A lone tryptophan sits among tyrosines, phenylalanines and methionines on the strands and loops that form the site studied here. The target is a DUF6314 domain-containing protein from Rhodobacterales, and its partner is a 77-residue minibinder. All structures and binding outcomes described are computed predictions rather than measurements.

The target sequence is: MPCLDMFAGAWGVERNIEDAKTGQTTRFDGTALFTPDGKGLIYDEEGQMHLPGQPPMHASRRYLWRKVKGGIDVLFDDGRPFHHIGGGTEPQADHICTPDLYQVSYDFGHWPDWRATWRVSGPRKDYVMHSHYRPVAQVLHGTLASEQGLGHSSQSNSKRQNSHNAGGAKNGLYPD

The starting binder, and first working design, is: MKDEIEKLKDLLKKAIKNADKLDEEVLEEIAKSFEGLKDFFTVEVLILFAELARKSGRTIEVKDAFGNKYTFYPKEQ

Structure prediction before any mutation:
């Protein structure tokens, strides 16, 4: 698992929601930005969600990421616990909101590309959300910077991703 | 007995039918109902919000119980 600091910076996000009950796919494309706050990182995501038969709509969310022994704690923006990202290349966690079970798995095996997969199951729910994160080239105001041998996520501000947030938005309601 | 999703759909459908008379009190009632949906999301509800924005000519912003914010524009951006 990457150290918390390696997430710092901007990421392109592509997300698909596959609903097993309806066969529908909902897409999201956007940007995730991890910004230091003195206690860890603030995760800010924003982008567009593509609903069937509708113009794209804007969606955003915020989480707090905190380094702890054994991994990273992810909190809602009000500080309530959400889930924990443990060690290893493919850590897994559960979030129970009875009667539903929310399961997340992370894949860091192709860093700096990484993925989060949420599986949601319950009496009326059966869907999977796939999120794919890629480093984003960053155009600084007044400067077109090229990074030189820096750490993982700080190099994601190279111009590699263009303005690439395409590939589709995935979900409407749940955080990744 | 109606569940909270069906109540919200009814509020949205009624507001869509009266979109020319949509006021802040009605929007606040709808937004509170949406935020109260703790264990549900439906694409249907989001589609109804998108239709309301188009029919009313108003930008609509709502927040769910998980802190996700959705903004619906009356026209393509």
């Amino acid at each position: 698992m990457p150290c918390l600091d390696m997430f710092a910076g901007a990421w392109g996000v592509e997300r698909n929601i596959e609903d097993a009950k309806t066969g529908q796919t909902t897409r999201f494309d956007g940007t995730a930005l991890f910004t230091p706050d003195g206690k860890g990182l603030i995760y800010d995501e924003e982008g567009q969600m593509h609903l069937p038969g509708q113009p794209p709509m804007h969606a955003s969310r915020r989480y707090l990421w905190r380094k702890v022994k054994g991994g990273i704690d992810v909190l809602f923006d009000d500080g309530r616990p959400f889930h924990h990202i443990g060690g290893g290349t493919e850590p897994q966690a559960d979030h129970i909101c009875t009667p539903d079970l929310y399961q997340v798995s992370y894949d860091f095996g192709h860093w700096p590309d990484w993925r989060a997969t949420w599986r949601v199951s319950g009496p009326r729910k059966d869907y999977v959300m796939h999120s794919h994160y890629r480093p984003v080239a960053q155009v600084l105001h007044g400067t077109l910077a090229s990074e030189q041998g820096l750490g993982h996520s700080s190099q994601s501000n190279s111009k590699r991703q263009n303005s690439h947030n395409a590939g589709g938005a995935k979900n409407g309601l749940y955080p990744d | 007995m109606k569940d909270e999703i069906e109540k919200l759909k009814d509020l949205l459908k009624k507001a869509i039918k009266n979109a020319d008379k949509l006021d802040e009190e009605v929007l606040e009632e709808i937004a509170k109902s949406f935020e109260g949906l703790k264990d549900f999301f439906t694409v249907e509800v989001l589609i109804l919000f998108a239709e309301l924005a188009r029919k009313s000519g108003r930008t609509i912003e709502v927040k769910d119980a998980f802190g996700n914010k959705y903004t619906f524009y009356p026209k393509e951006q």

In the starting model, the binder's second strand pairs with a target strand through backbone hydrogen bonds, Lys69 to target Ser60 and Thr71 to target His58. The binder's third helix lies against target Leu51 and Gln54, while its loops bring Phe41 to target Tyr127 and Phe66 to target Phe76.

The first candidate combines Phe40→Glu, Asn68→Met and Phe72→Glu, and its predicted affinity roughly equals that of the working design. In the binder's loop, Glu40 trades a glancing contact with target Lys125 for a salt bridge to Arg124. On the second strand, Met68 extends its packing from target Arg61 to Ala59 and Ser60, but Glu72 largely loses target Met57. The pose shifts, and gains may offset losses. The edits are not kept.

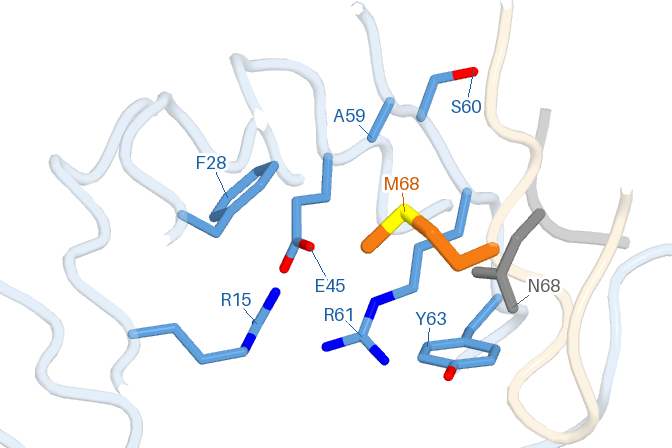
Asn68→Met beside target Ala59, Ser60 and Arg61, with the old side chain gray, the new one orange and target residues blue. Throughout, dashed lines are the polar contacts of just the one model drawn; the discussion ignores those that don't recur across predictions.

Should the binder carry Phe40→Tyr and Leu46→Asp, its affinity is expected to fall. Previously, Phe40 grazes target Lys125 and Leu46, on the third helix, rests on target Leu51. The candidate cannot be placed reliably, so its contacts are unknown. A carboxylate facing leucine is a plausible liability, although neither edit is isolated.

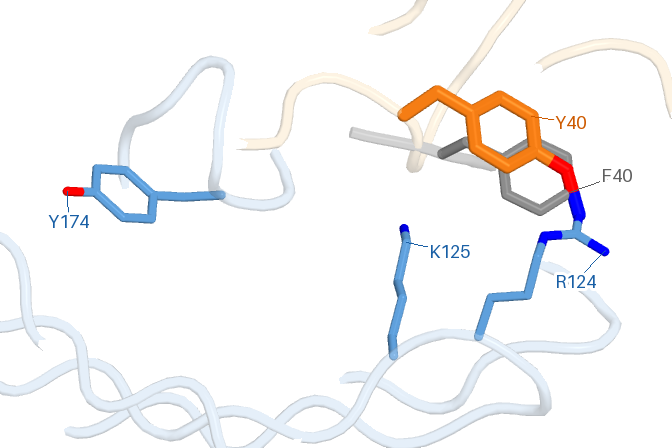
Phe40→Tyr with target Arg124, Lys125 and Tyr174.

Consider next Val43→Pro with Arg58→Lys. The pair hurts predicted binding. Binder position 58, in a loop, has no lasting contact either way. In the third helix, the light contacts of position 43 move from target Leu51 and Pro52 toward Ile17 and Asp19, and binder Leu46 loses target Leu51. Proline restricts the backbone and may alter how the helix sits.

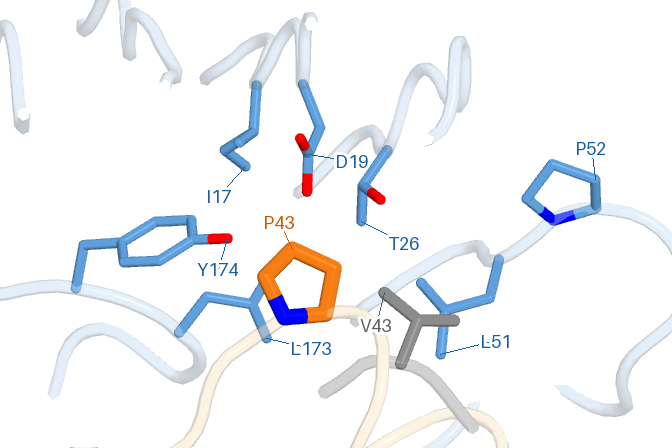
Val43→Pro amid target Ile17, Asp19, Thr26 and Leu51.

Relative to the working design, Arg54→Met makes the modelled interaction neither appreciably stronger nor weaker. The arginine, on the binder's third helix, hydrogen-bonds to target Gln54, whereas methionine finds no stable partner. That bond alone therefore seems to contribute little, and the working design stands.

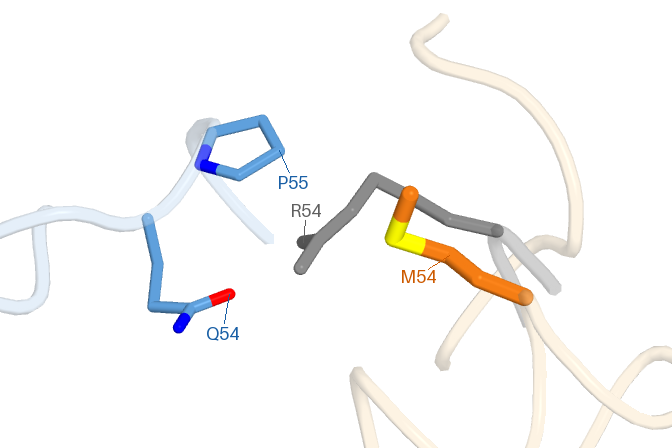
Arg54→Met near target Gln54 and Pro55.

Together, Phe41→Val, Asp64→Tyr and Lys69→Gly are predicted to make a far looser binder. Beforehand, Phe41 lies against target Tyr127 and Leu173, Lys69 pairs with target Ser60, and Asp64, on the first strand, has no persistent contact. No trustworthy pose emerges afterward. Valine offers less packing surface and glycine may loosen the pairing strand, but the effects cannot be separated.

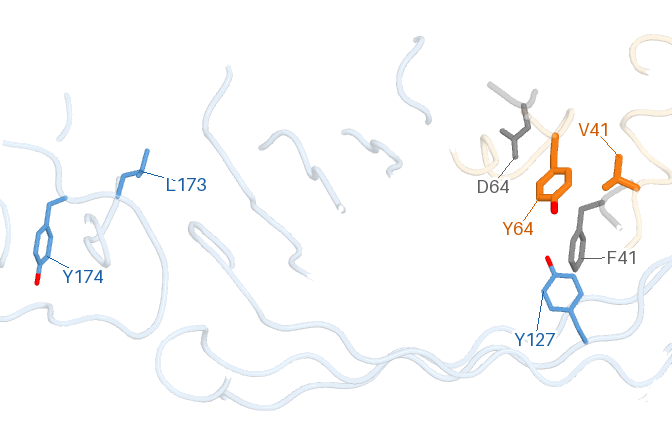
Phe41→Val and Asp64→Tyr with target Tyr127, Leu173 and Tyr174.

The computed affinity conferred by Ile5→Glu exceeds that of the working design. Neither side chain, on the binder's first helix, touches the target consistently. Elsewhere, binder Phe66 gains packing against target Phe82, so the benefit may be indirect; local contacts do not explain it. The edit is carried forward.

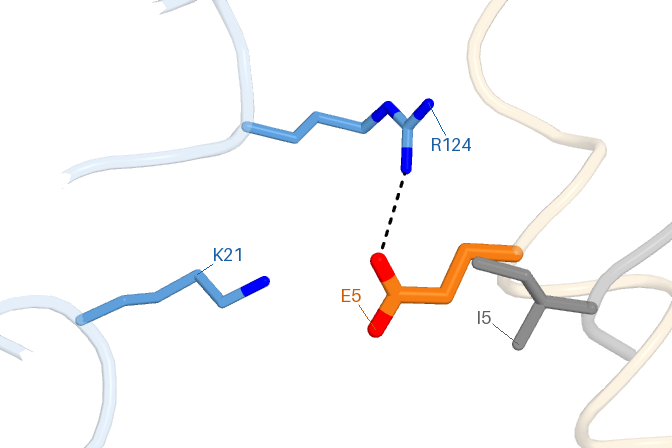
Ile5→Glu with target Lys21 and Arg124.

With Lys38→Asp and Val43→Pro added, the binder's affinity is predicted to drop. Loop position 38 loses its packing against target Cys97, and position 43 leaves target Leu51 to brush Asp19 and Tyr127. The binder shifts, and its Phe41 loses target Ile17, Thr26 and Tyr127. Both candidates containing Pro43 thus fare worse, which casts suspicion on the proline without isolating it.

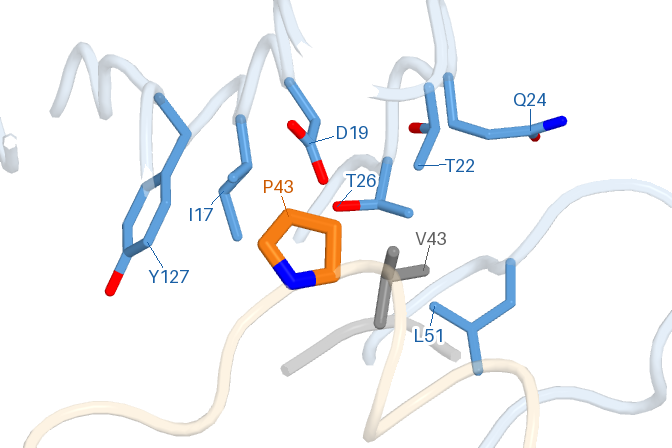
Val43→Pro among target Asp19, Leu51 and Tyr127.

The next candidate carries Phe66→Ser, which weakens modelled binding. In the working design, this loop phenylalanine nestles among target Phe76, Phe82, His95 and Tyr102, and its backbone hydrogen-bonds to target Tyr63. Serine retains only the Phe76 contact. A small polar side chain probably cannot fill this aromatic recess.

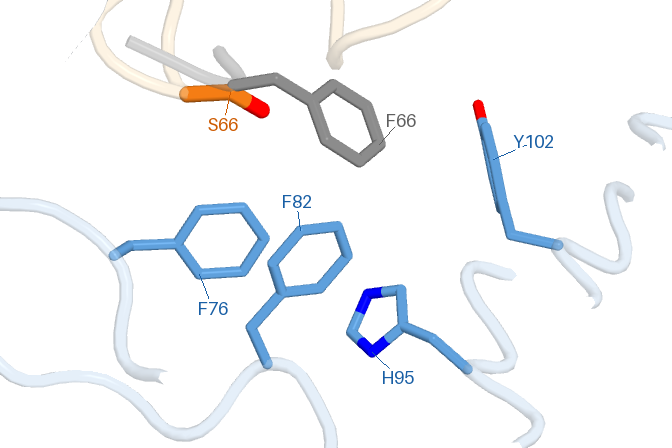
Phe66→Ser with target Phe76, Phe82, His95 and Tyr102.

Relative to the working design, Thr71→Ile makes the predicted interaction weaker. Isoleucine preserves the strand's backbone bond to target His58 and even adds packing there. However, the pose changes, and binder Phe41 gives up target Ile17, Thr26 and Tyr127 while gaining Leu173. The local gain appears to be outweighed by these distant losses.

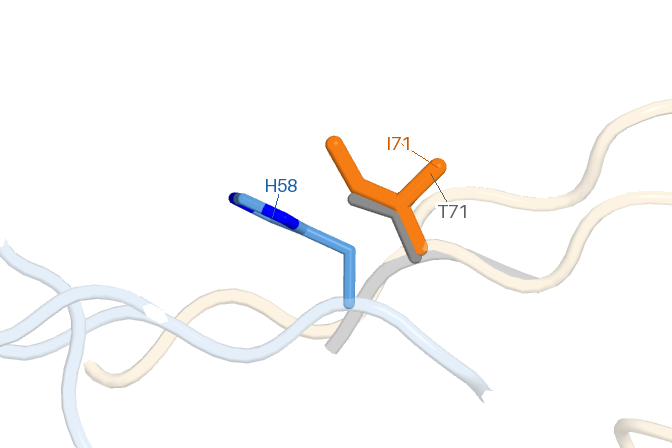
Thr71→Ile beside target His58.

Glu5→Arg is expected to leave the binder about as tight as the working design. Arginine hydrogen-bonds to the backbone of target Arg124, where glutamate has no regular partner. Since opposite charges perform alike, the earlier gain at this position is unlikely to depend on negative charge. Glu5 stays.

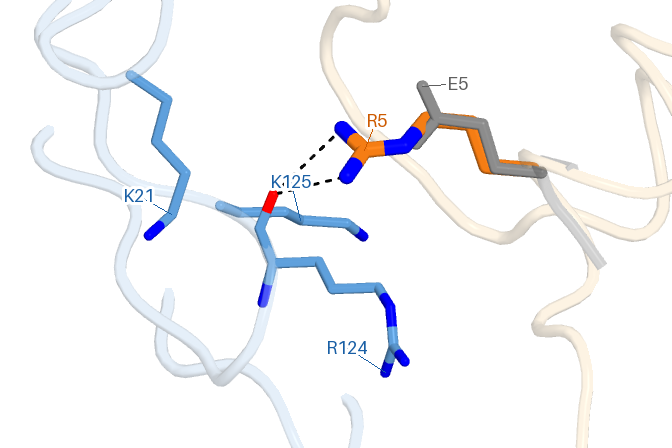
Glu5→Arg with target Lys21, Arg124 and Lys125.

The predicted affinity conferred by Ala50→Ser and Arg54→Gln surpasses that of the working design. On the third helix, Ala50 only skims target Gln54, whereas Ser50 packs against it and forms a hydrogen bond. The binder's new Gln54 also bonds to that glutamine, as arginine does, and adds packing against target Pro55. Neutral polar groups seem well matched to the target's amide, which both donates and accepts hydrogen bonds. Although binder Phe66 loses target Phe82 and binder Glu76 loses target Pro55, both edits enter the working design.

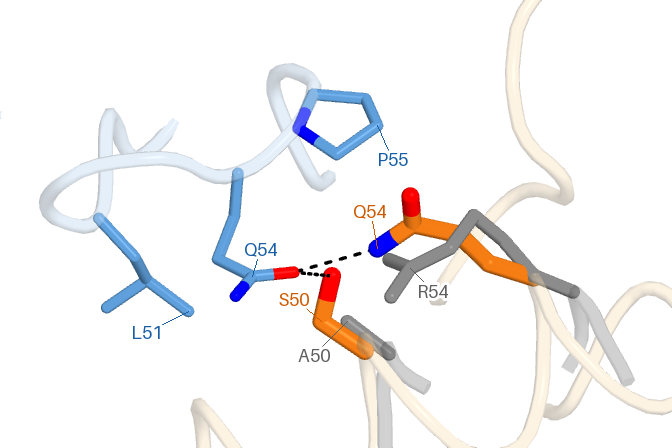
Ala50→Ser and Arg54→Gln with target Leu51, Gln54 and Pro55.

Should the binder carry Leu46→Ile, Lys69→His and Tyr73→His, its computed affinity falls sharply. Ile46 keeps target Leu51 and adds Met57, and His69 preserves the backbone bond to target Ser60. Loop position 73, however, loses its packing against target His58. Farther away, binder Phe40 loses target Tyr102, and binder Phe41 loses both packing and a backbone bond with target Tyr127. These losses may explain the decline, though no single edit can be blamed.

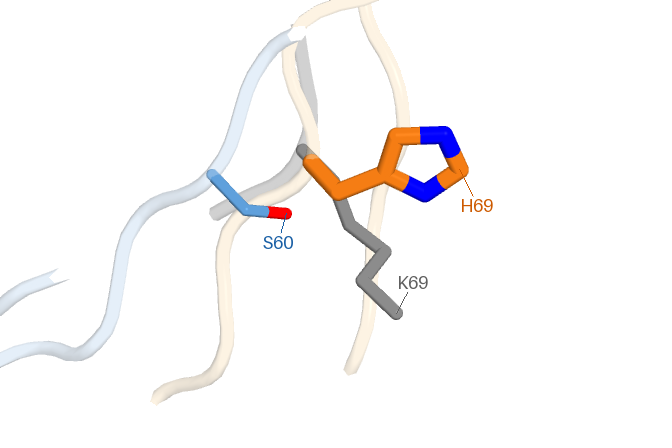
Lys69→His beside target Ser60.

Consider now Ile47→Thr, Glu51→Gln and Phe72→Ile. Together they help predicted binding. On the third helix, Thr47 keeps target Gln54 but releases Leu51, while binder position 51 still only grazes that glutamine. On the second strand, Ile72 lies against target Met57, as phenylalanine does. Binder Leu46 moves from target Leu51 to Met57, which binder Tyr70 vacates. Repacking around the flexible methionine, or a more polar helix face beside the glutamine, could account for the gain. All three edits are carried forward.

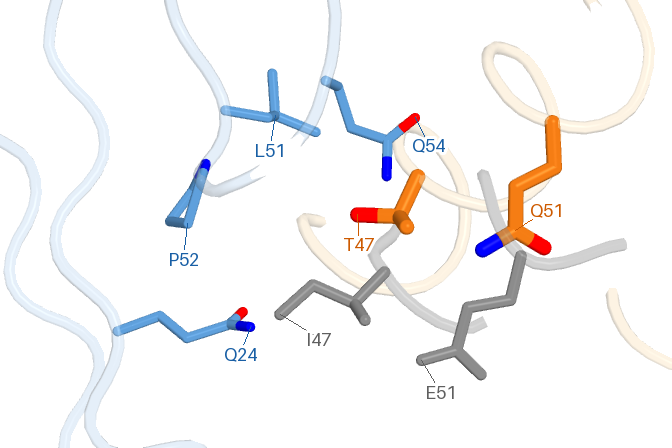
Ile47→Thr and Glu51→Gln with target Leu51, Pro52 and Gln54.

Compared with the working design, Lys63→Glu makes the modelled interaction weaker. The lysine, on the first strand, lightly touches target Asp77; glutamate loses that contact and may be repelled. The pose shifts, bringing binder Asp39 near the like-charged target Asp100 and costing it packing against Lys125 and a hydrogen bond to Tyr127. Binder Phe40 also loses the site's tryptophan, Trp118.

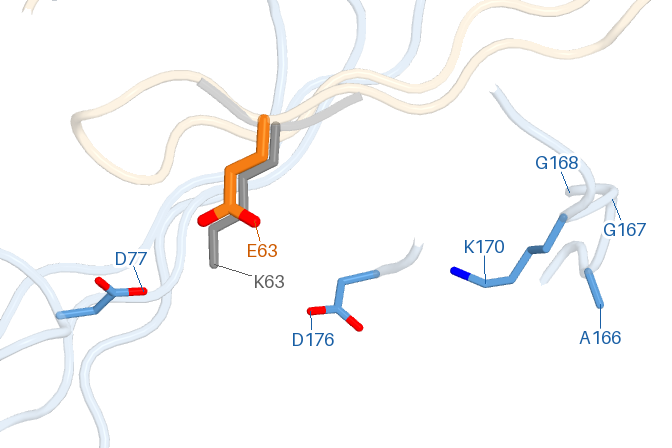
Lys63→Glu with target Asp77, Lys170 and Asp176.

Lys38→Arg, Glu44→Ala and Leu46→Ala are predicted to yield a much looser binder. Arg38 still meets target Cys97 but lacks the backbone bond to Lys125. In the third helix, Ala44 loses a faint contact with target Thr22, while Ala46 touches target Leu51 as well as Met57. The shorter side chains may let the helix settle differently: the binder moves, its Asp39 loses packing with target Lys125, and its Phe40 leaves target Phe82 and Tyr102.

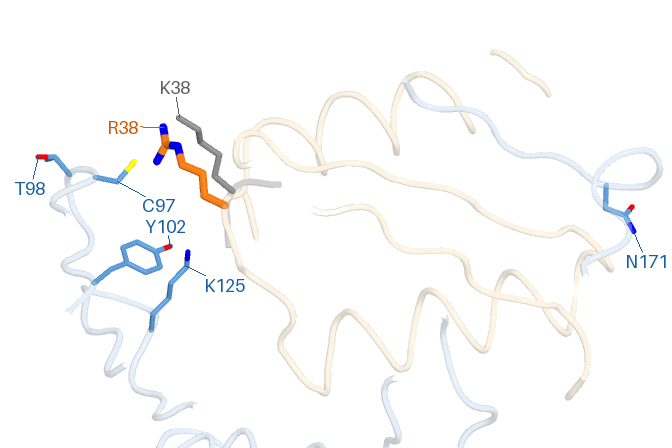
Lys38→Arg with target Cys97, Tyr102 and Lys125.

The computed affinity conferred by Glu44→Arg, Lys63→His and Ile72→Val about matches that of the working design. Arg44 turns a faint contact with target Thr22 into packing, His63 loses the light touch on target Asp77, and Val72 remains against target Met57. These modest changes may cancel or simply matter little, and they are not adopted.

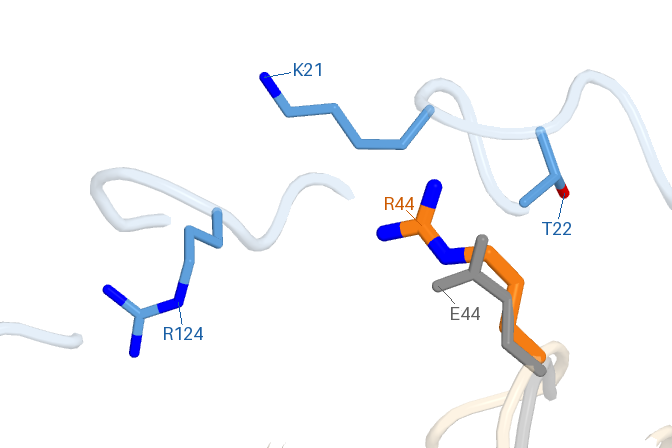
Glu44→Arg with target Lys21, Thr22 and Arg124.

The best design overall carries Ile5→Glu, Ile47→Thr, Ala50→Ser, Glu51→Gln, Arg54→Gln and Phe72→Ile. It is predicted to bind far better than the starting design, and its interface is modelled with confidence.

Its sequence is: MKDEEEKLKDLLKKAIKNADKLDEEVLEEIAKSFEGLKDFFTVEVLTLFSQLAQKSGRTIEVKDAFGNKYTIYPKEQ

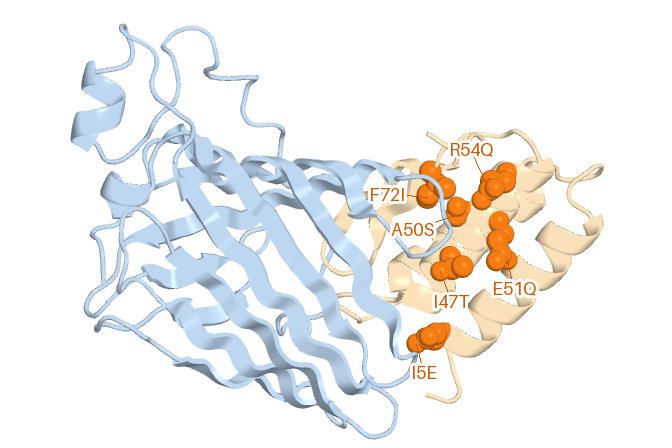
The whole final complex, with the target pale blue, the binder pale orange and side chains that differ from the start as orange spheres.

Against this target, the predictions favor an aromatic loop seated on the strands. Binder Phe40 meets target Phe82, Tyr102, Trp118 and Met129, and binder Phe41 meets target Ile17, Thr26, Met49, Tyr127 and Met129. Both bond to target Tyr127 through their backbones, while the neighboring Asp39 forms a salt bridge with target Lys125. In another binder loop, position 66 faces target Phe76 and does better as phenylalanine than as serine.

The favored second strand pairs with target Ser60 and His58 through positions 69 and 71, the latter preferably threonine. It also presents Tyr70 to target Met49 and Ala59, and a branched hydrophobic residue at 72 to target Met57. The favored third helix places nonpolar Val43 and Leu46 against target Leu51 and Met57, and neutral polar side chains at 47, 50 and 54 around target Gln54, although the evidence there comes from grouped edits. At binder position 5, either charge tested appears preferable to isoleucine.

The predictions disfavor serine at binder position 66, isoleucine at 71 and glutamate at 63. Less certainly, they disfavor proline at 43 and replacement of Lys38, Phe41, Leu46 or Lys69. Above all, they caution against edits that draw the binder's Phe40 and Phe41 away from their partners, even when a new contact appears at the edited position.